The target was a glycosyltransferase family 2 protein from Citrobacter.

Target sequence: MDTPFLLSVIIPCYNCQDYIYECLQSVSSQIDDSVEIIVINDGSTDNSLKEIELFISENKNKSIKLITQTNQGVSAARNTGIDVCSGKYLAFLDGDDLWDSTFWEKINPTLVMLPTY

Starting minibinder: QKFIFLEFKKPLPIPIFAYKVRGRWQLNEIVEKKELSEEEKEKINKVLDILEEASKKPEVDLEKVREEIEKVLQ

Folding the sequences together gives this model.
Amino acid sequence: MDTPFLLSVIIPCYNCQDYIYECLQSVSSQIDDSVEIIVINDGSTDNSLKEIELFISENKNKSIKLITQTNQGVSAARNTGIDVCSGKYLAFLDGDDLWDSTFWEKINPTLVMLPTY
Amino acid sequence: QKFIFLEFKKPLPIPIFAYKVRGRWQLNEIVEKKELSEEEKEKINKVLDILEEASKKPEVDLEKVREEIEKVLQ
């Protein structure tokens, strides 16, 4: 499919080894092929990278992009995600947070109805 | 559970979605992708900072959050 994604979910991650797998699962379990996931590993020093790589290996049917960078802080990590994403819309989710189980169900119709500029 | 949508007119149409997960408010900013200037990226990050601070409170005053965001977007 050459159609651009409807949504890019940008997930900055710094030392979130205990949370990042659940975070990614809360997104991947809800989305369809119109959504890409962009994970920015901001120079983590714990097992965050291993957890992200494990998730990706178990979810090869999802569009997940992983970028590792030297630690520059959450704003820089978010900006990296903005620069590499291809979705019409952007959402941001910290690597230690979760989507509500109905999040995509609720926002998908809203995004379709948003006015264009 | 509340799912709330906030609209802002300019310079960015930024929908804000609020809901609770595990007893805590989550406030989410959704932004239209376009060629974003460095100034626009800074505003996006400032809005995200406002949302993070609001989510630390046991209850979220959405009108106050809207006012804070409007100051950033102005």

All structures and binding effects described here came from computation, not from measurement.

If tested, the L36F variant should come out far ahead of the starting design. In a binder loop, L36 had only grazed the target's I82 and L90, whereas F36 packed against I82. The larger ring probably reached a hydrophobic patch that leucine left poorly covered, outweighing the loss of packing between the binder's K33 and the target's K88. This variant became the reference, the best design so far and the basis for further replacements.

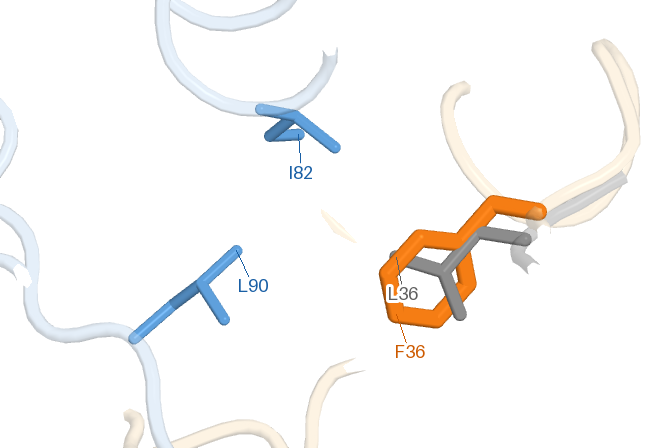
L36F near the target's I82 and L90, with the old side chain in gray, the new one in orange and target residues in blue. Each close-up shows one of several predicted models, with close polar atoms joined by dashes; the description keeps to bonds found in a majority of the models.

Predicted binding after I30L was worse than that of the reference. On the binder's third strand, I30 had rested on the target's Y89 and A91. Leucine met L111 instead, and the binder's F17 lost contact with the target's T110. Both side chains are hydrophobic and equal in size, so shape was the likely cause: isoleucine branches close to the backbone, which suits a strand. I30 stayed.

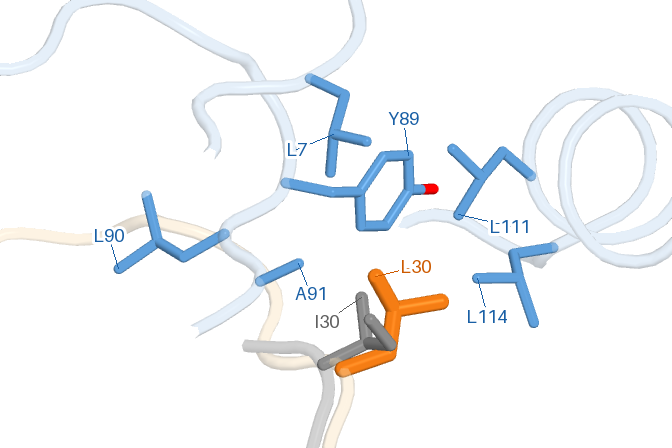
I30L with the target's L7, Y89, L90, A91, L111 and L114.

The K10E variant was predicted to keep the affinity of the reference. Neither residue at this binder loop position made a lasting contact with the target, which probably explains why reversing the charge mattered so little. It was not carried forward.

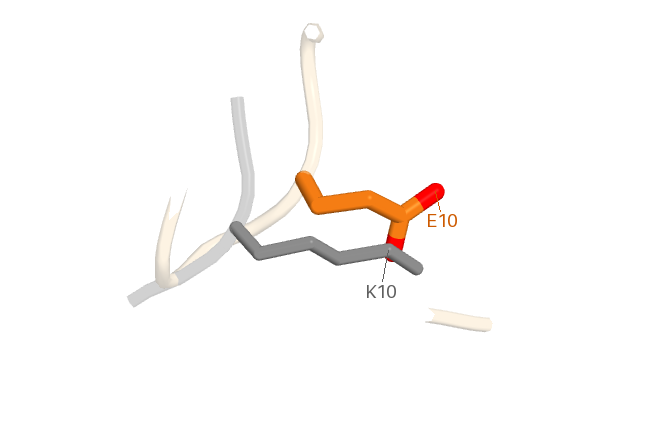
K10E, with no target residue near enough to show.

With E29M, computed binding went up. E29, on the binder's third strand, had merely brushed the target's L90, A91 and F92, while methionine packed on F92. A flexible, nonpolar side chain plausibly suited that aromatic surface better than a carboxylate did. Nearby, the binder's Y19 gained a hydrogen bond to the backbone of the target's L98 and packing on W99, and the binder's V21 shifted from D100 to L98. This variant became the reference.

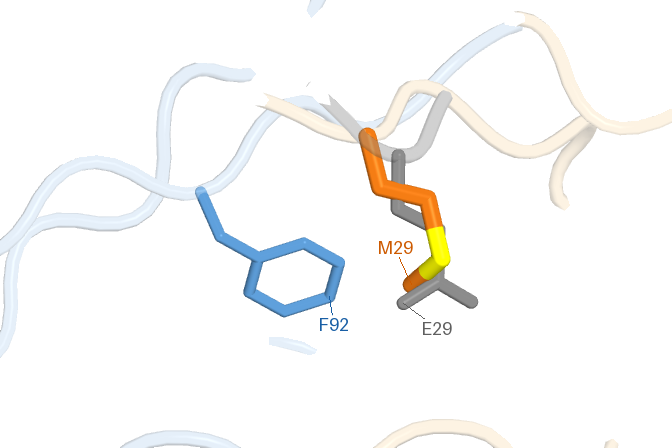
E29M beside the target's F92.

The E7I variant was built from that reference and was predicted to be neither a stronger nor a weaker binder. On the binder's first strand, E7 had only skimmed the target's Y117, and isoleucine found no steady partner. The added hydrophobic group apparently had nothing to cover, and it was not kept.

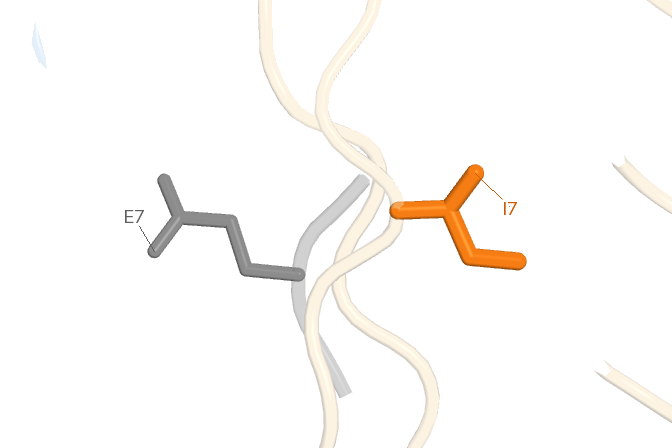
E7I, with the old binder superimposed on the new model and no target residue close enough to draw.

Put to the test, E32F should fall behind the reference. E32, on the binder's third strand, had packed on the target's Y89. Phenylalanine held that contact and added K88 and T116, so the contacts did not explain the decline. Touching more of the target was no guarantee of improvement, and E32 stayed.

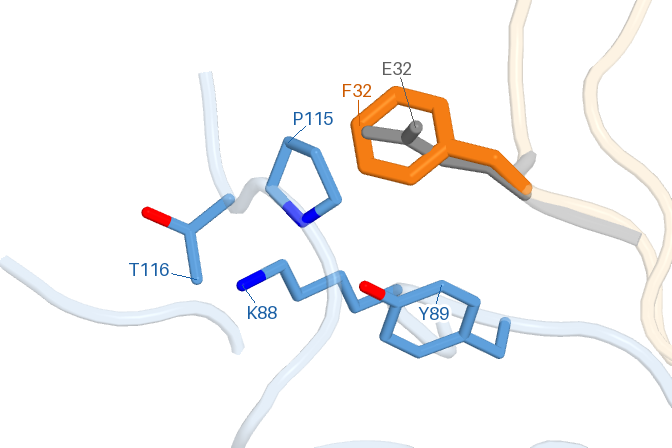
E32F with the target's K88, Y89, P115 and T116.

Modelled binding after P15I and P58K together was better than that of the reference. On the binder's second strand, P15 had hardly reached the target's L114, but isoleucine packed against it. Binder loop position 58 had no steady target contact before or after, while the binder's F3 gained packing on the target's D100. Isoleucine's contact and its greater suitability for a strand offered a plausible explanation, but neither replacement was tried alone. Both entered the new reference.

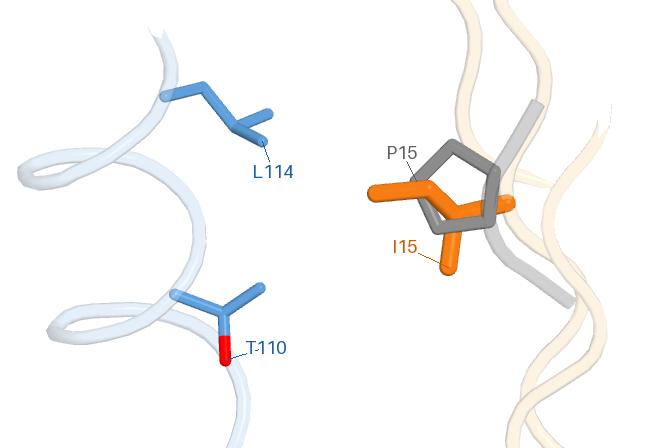
P15I with the target's T110 and L114.

Tried on this updated reference, E7I was again expected to leave affinity unchanged. Neither side chain engaged the target. Contacts shifted elsewhere, with the binder's F17 gaining the target's K106 and I30 gaining L111, while F3 lost D100 and F103 and Y19 lost its bond to L98. These shifts brought no net benefit, and E7 stayed.

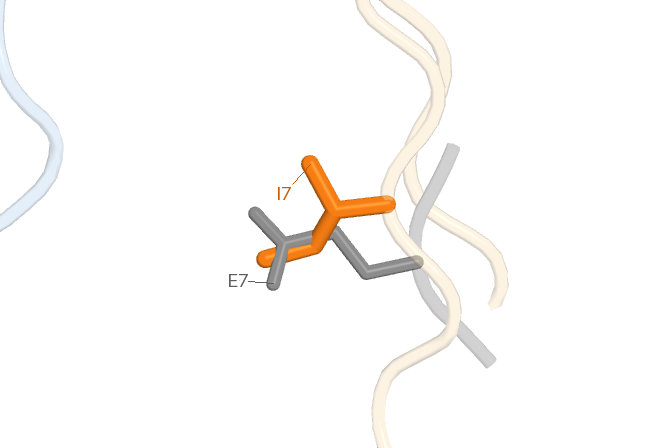
E7I, with no target residue within drawing range.

With E52N, predicted binding stayed put. On the binder's first helix, E52 had placed its negative charge near the target's D94, also negative. Asparagine exchanged that pairing for a hydrogen bond. Although this looked favorable, the repulsion may have been mild to begin with, and the replacement was not adopted.

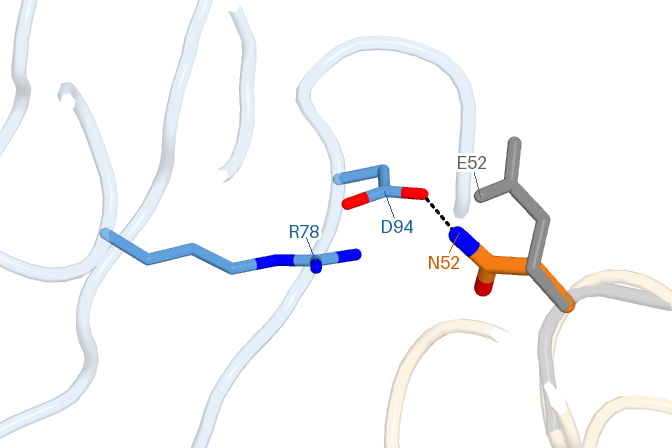
E52N with the target's R78 and D94.

A variant combining E7I and F17Y was modelled as neither stronger nor weaker than the reference. Binder position 7 again made no steady contact. On the second strand, Y17 preserved F17's packing on the target's F103 and I107, added K106 and hydrogen-bonded to D100. The binder's K2 and I4 also gained contacts, but F3 lost its hold on D100, F103 and K106. Gains and losses may have cancelled, and neither replacement was kept.

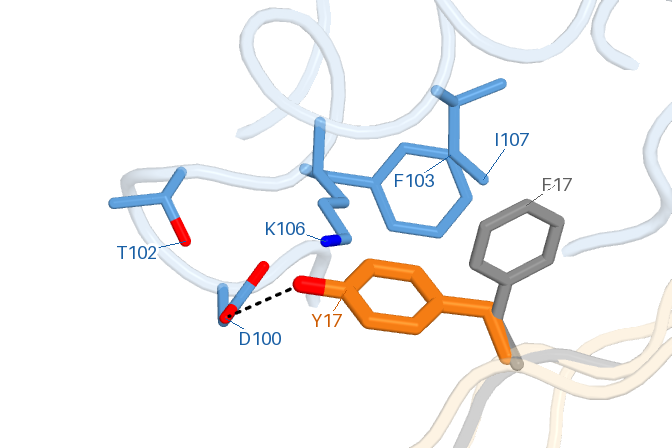
F17Y with the target's D100, T102, F103, K106 and I107.

In a test, I15L should come out level with the reference. The binder's I15 had packed on the target's L114, whereas leucine only brushed T110, L111 and L114. The binder's N28 gained a hydrogen bond to the backbone of the target's F92, and F3 lost D100. Close packing on L114 therefore seemed dispensable; if position 15 had driven the earlier gain, removing proline may have mattered more. I15 stayed.

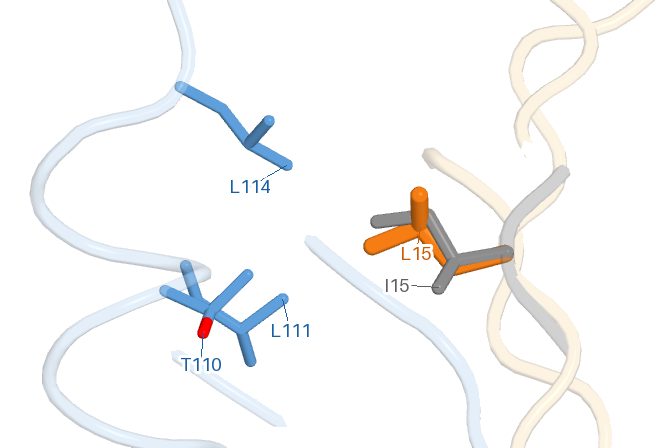
I15L with the target's T110, L111 and L114.

Computed binding after K56S was on par with that of the reference. In a binder loop, K56 had formed a salt bridge with the target's D97. The short serine made no lasting contact, and the binder's F3 again lost D100. The bridge apparently contributed little, as is common for charge pairs exposed to water. The reference was unchanged.

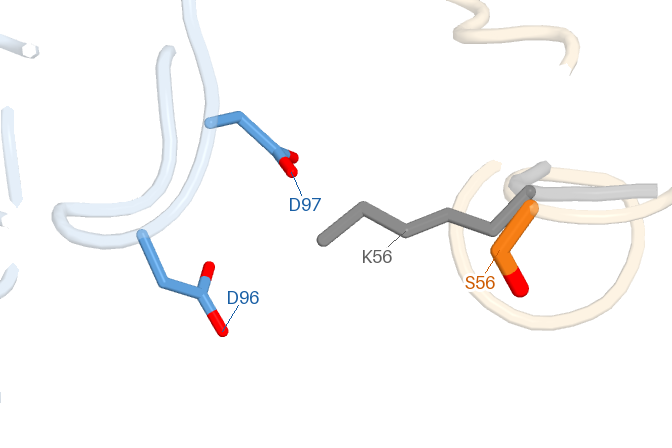
K56S with the target's D96 and D97.

The variant carrying F36V and K41M was predicted to lose affinity. In the reference, the binder's loop residue F36 lay on the target's I82 and L90, but valine reached only I82. On the binder's first helix, methionine kept K41's packing on the target's N79 and added I82, but gave up the salt bridge to D83. Contacts also shifted along the third strand and adjoining loop. A smaller side chain at 36 hurting would fit the L36F result, though the two effects were not separated. Both replacements were dropped.

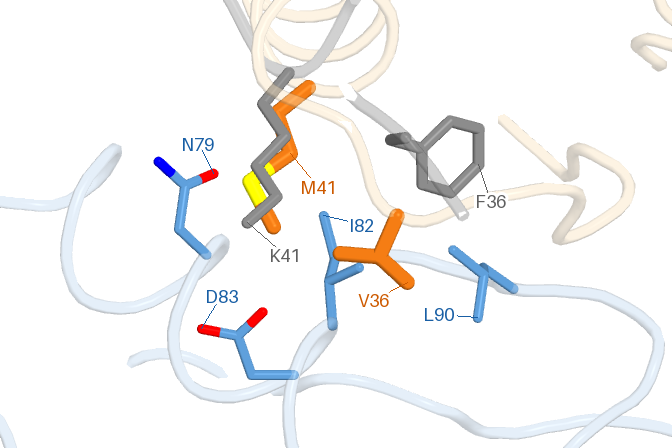
K41M and F36V with the target's N79, I82, D83 and L90.

With M29N and N45T together, predicted binding went down sharply. The binder's M29 had formed a backbone hydrogen bond with the target's F92, and asparagine still bonded to that backbone and packed on the residue. On the binder's first helix, N45 had hydrogen-bonded to the target's S75, R78 and N79, while the shorter threonine kept only S75. The binder's F3 and Y19 lost contacts too. The broken polar network was a likely cause, but the loss of methionine could also have contributed. Neither replacement was retained.

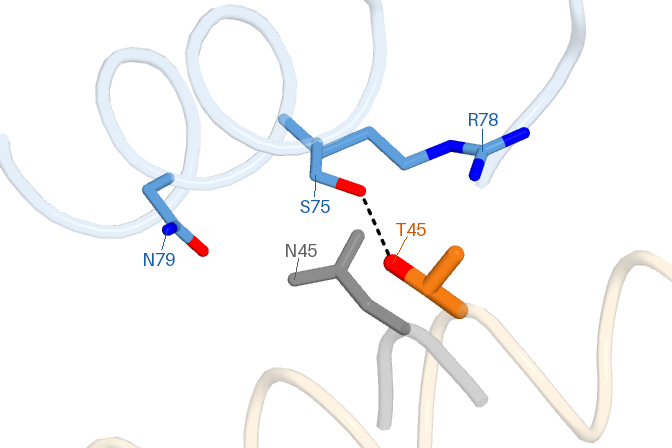
N45T with the target's S75, R78 and N79.

The F17Y and E40D variant, built from the same reference, was computed to bind neither more nor less strongly. The binder's Y17 again packed on the target's F103, K106 and I107, this time without bonding to D100. Binder position 40, on the first helix, had no steady target contact with either acid. Small rearrangements elsewhere left the outcome unchanged. The ring at 17 seemed to matter more than a hydroxyl, and the pair was set aside.

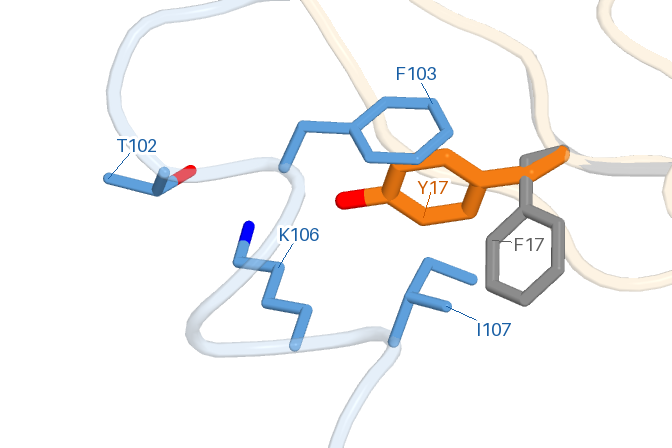
F17Y with the target's T102, F103, K106 and I107.

If E52Y and K56H were tested together, they should finish level with the reference. Tyrosine removed the binder helix's like charge near the target's D94 but scarcely touched that residue. In the binder loop, histidine replaced the salt bridge to the target's D97 with a hydrogen bond, and the binder's N28 lost packing on the target's F103. As with the single replacements, both positions appeared tolerant. Neither change was kept.

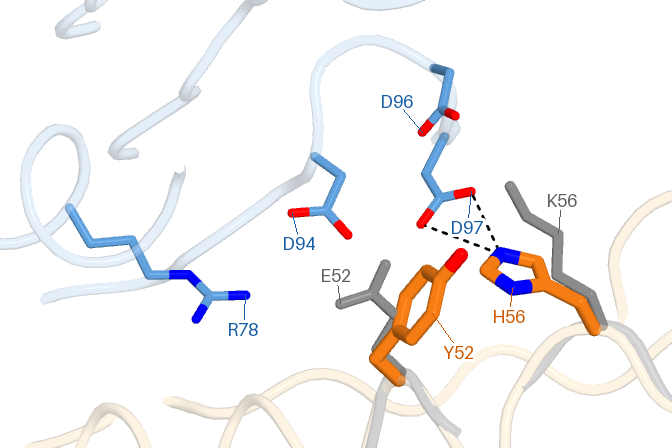
K56H and E52Y with the target's R78, D94, D96 and D97.

Predicted binding after K41H matched that of the reference. On the binder's first helix, histidine lost the salt bridge to the target's D83 but hydrogen-bonded to N79 and packed on N79 and I82. The binder's E52 also gained a salt bridge to the target's R78. The D83 bridge thus looked replaceable, which cast more suspicion on F36V in the earlier pair without proving the case. K41 stayed.

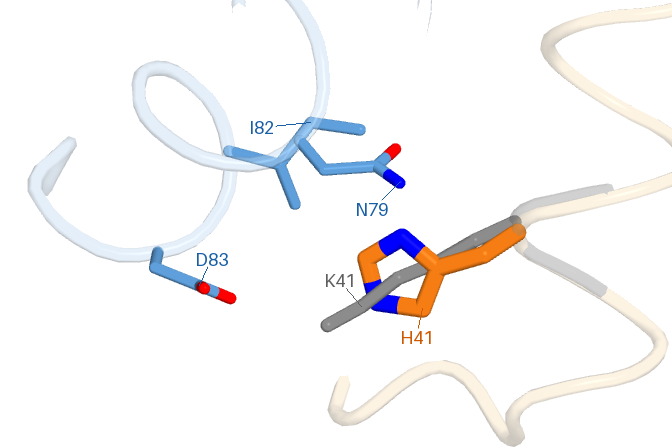
K41H with the target's N79, I82 and D83.

The best design overall carried P15I, E29M, L36F and P58K. It was predicted to bind far better than the starting design, with a confidently modelled interface.

Final minibinder: QKFIFLEFKKPLPIIIFAYKVRGRWQLNMIVEKKEFSEEEKEKINKVLDILEEASKKKEVDLEKVREEIEKVLQ

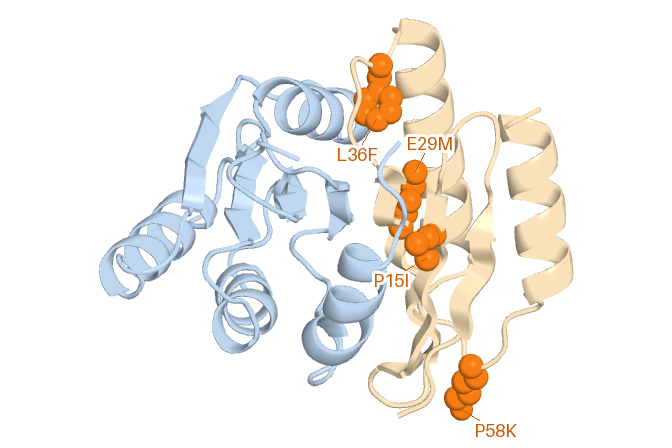
The final complex, with the target in pale blue, the binder in pale orange and side chains that differ from the start as orange spheres.

The predictions favored a binder whose third strand and adjoining loop paired with the target's backbone at F92, L90 and K88, supported by well-fitted hydrophobic side chains. On the binder, that meant a large aromatic at 36 over the target's I82 and L90, methionine at 29 beside F92, and isoleucine at 30 on Y89 and A91. Binder position 17 accepted either aromatic tried against the target's F103 and I107, with F3 and Y19 covering the surface around D100. Isoleucine or leucine served at binder position 15, though the gain over proline was seen only alongside P58K. On the first helix, I44 and L48 covered the target's F92, and N45 appeared worth preserving for its bonds to S75, R78 and N79.

The predictions argued against I30L, E32F and the pairs F36V with K41M and, above all, M29N with N45T. Little was predicted to come from changing binder positions 7, 10 and 40, which had no steady target contact, or from adjusting the charge pairs at 41, 52 and 56.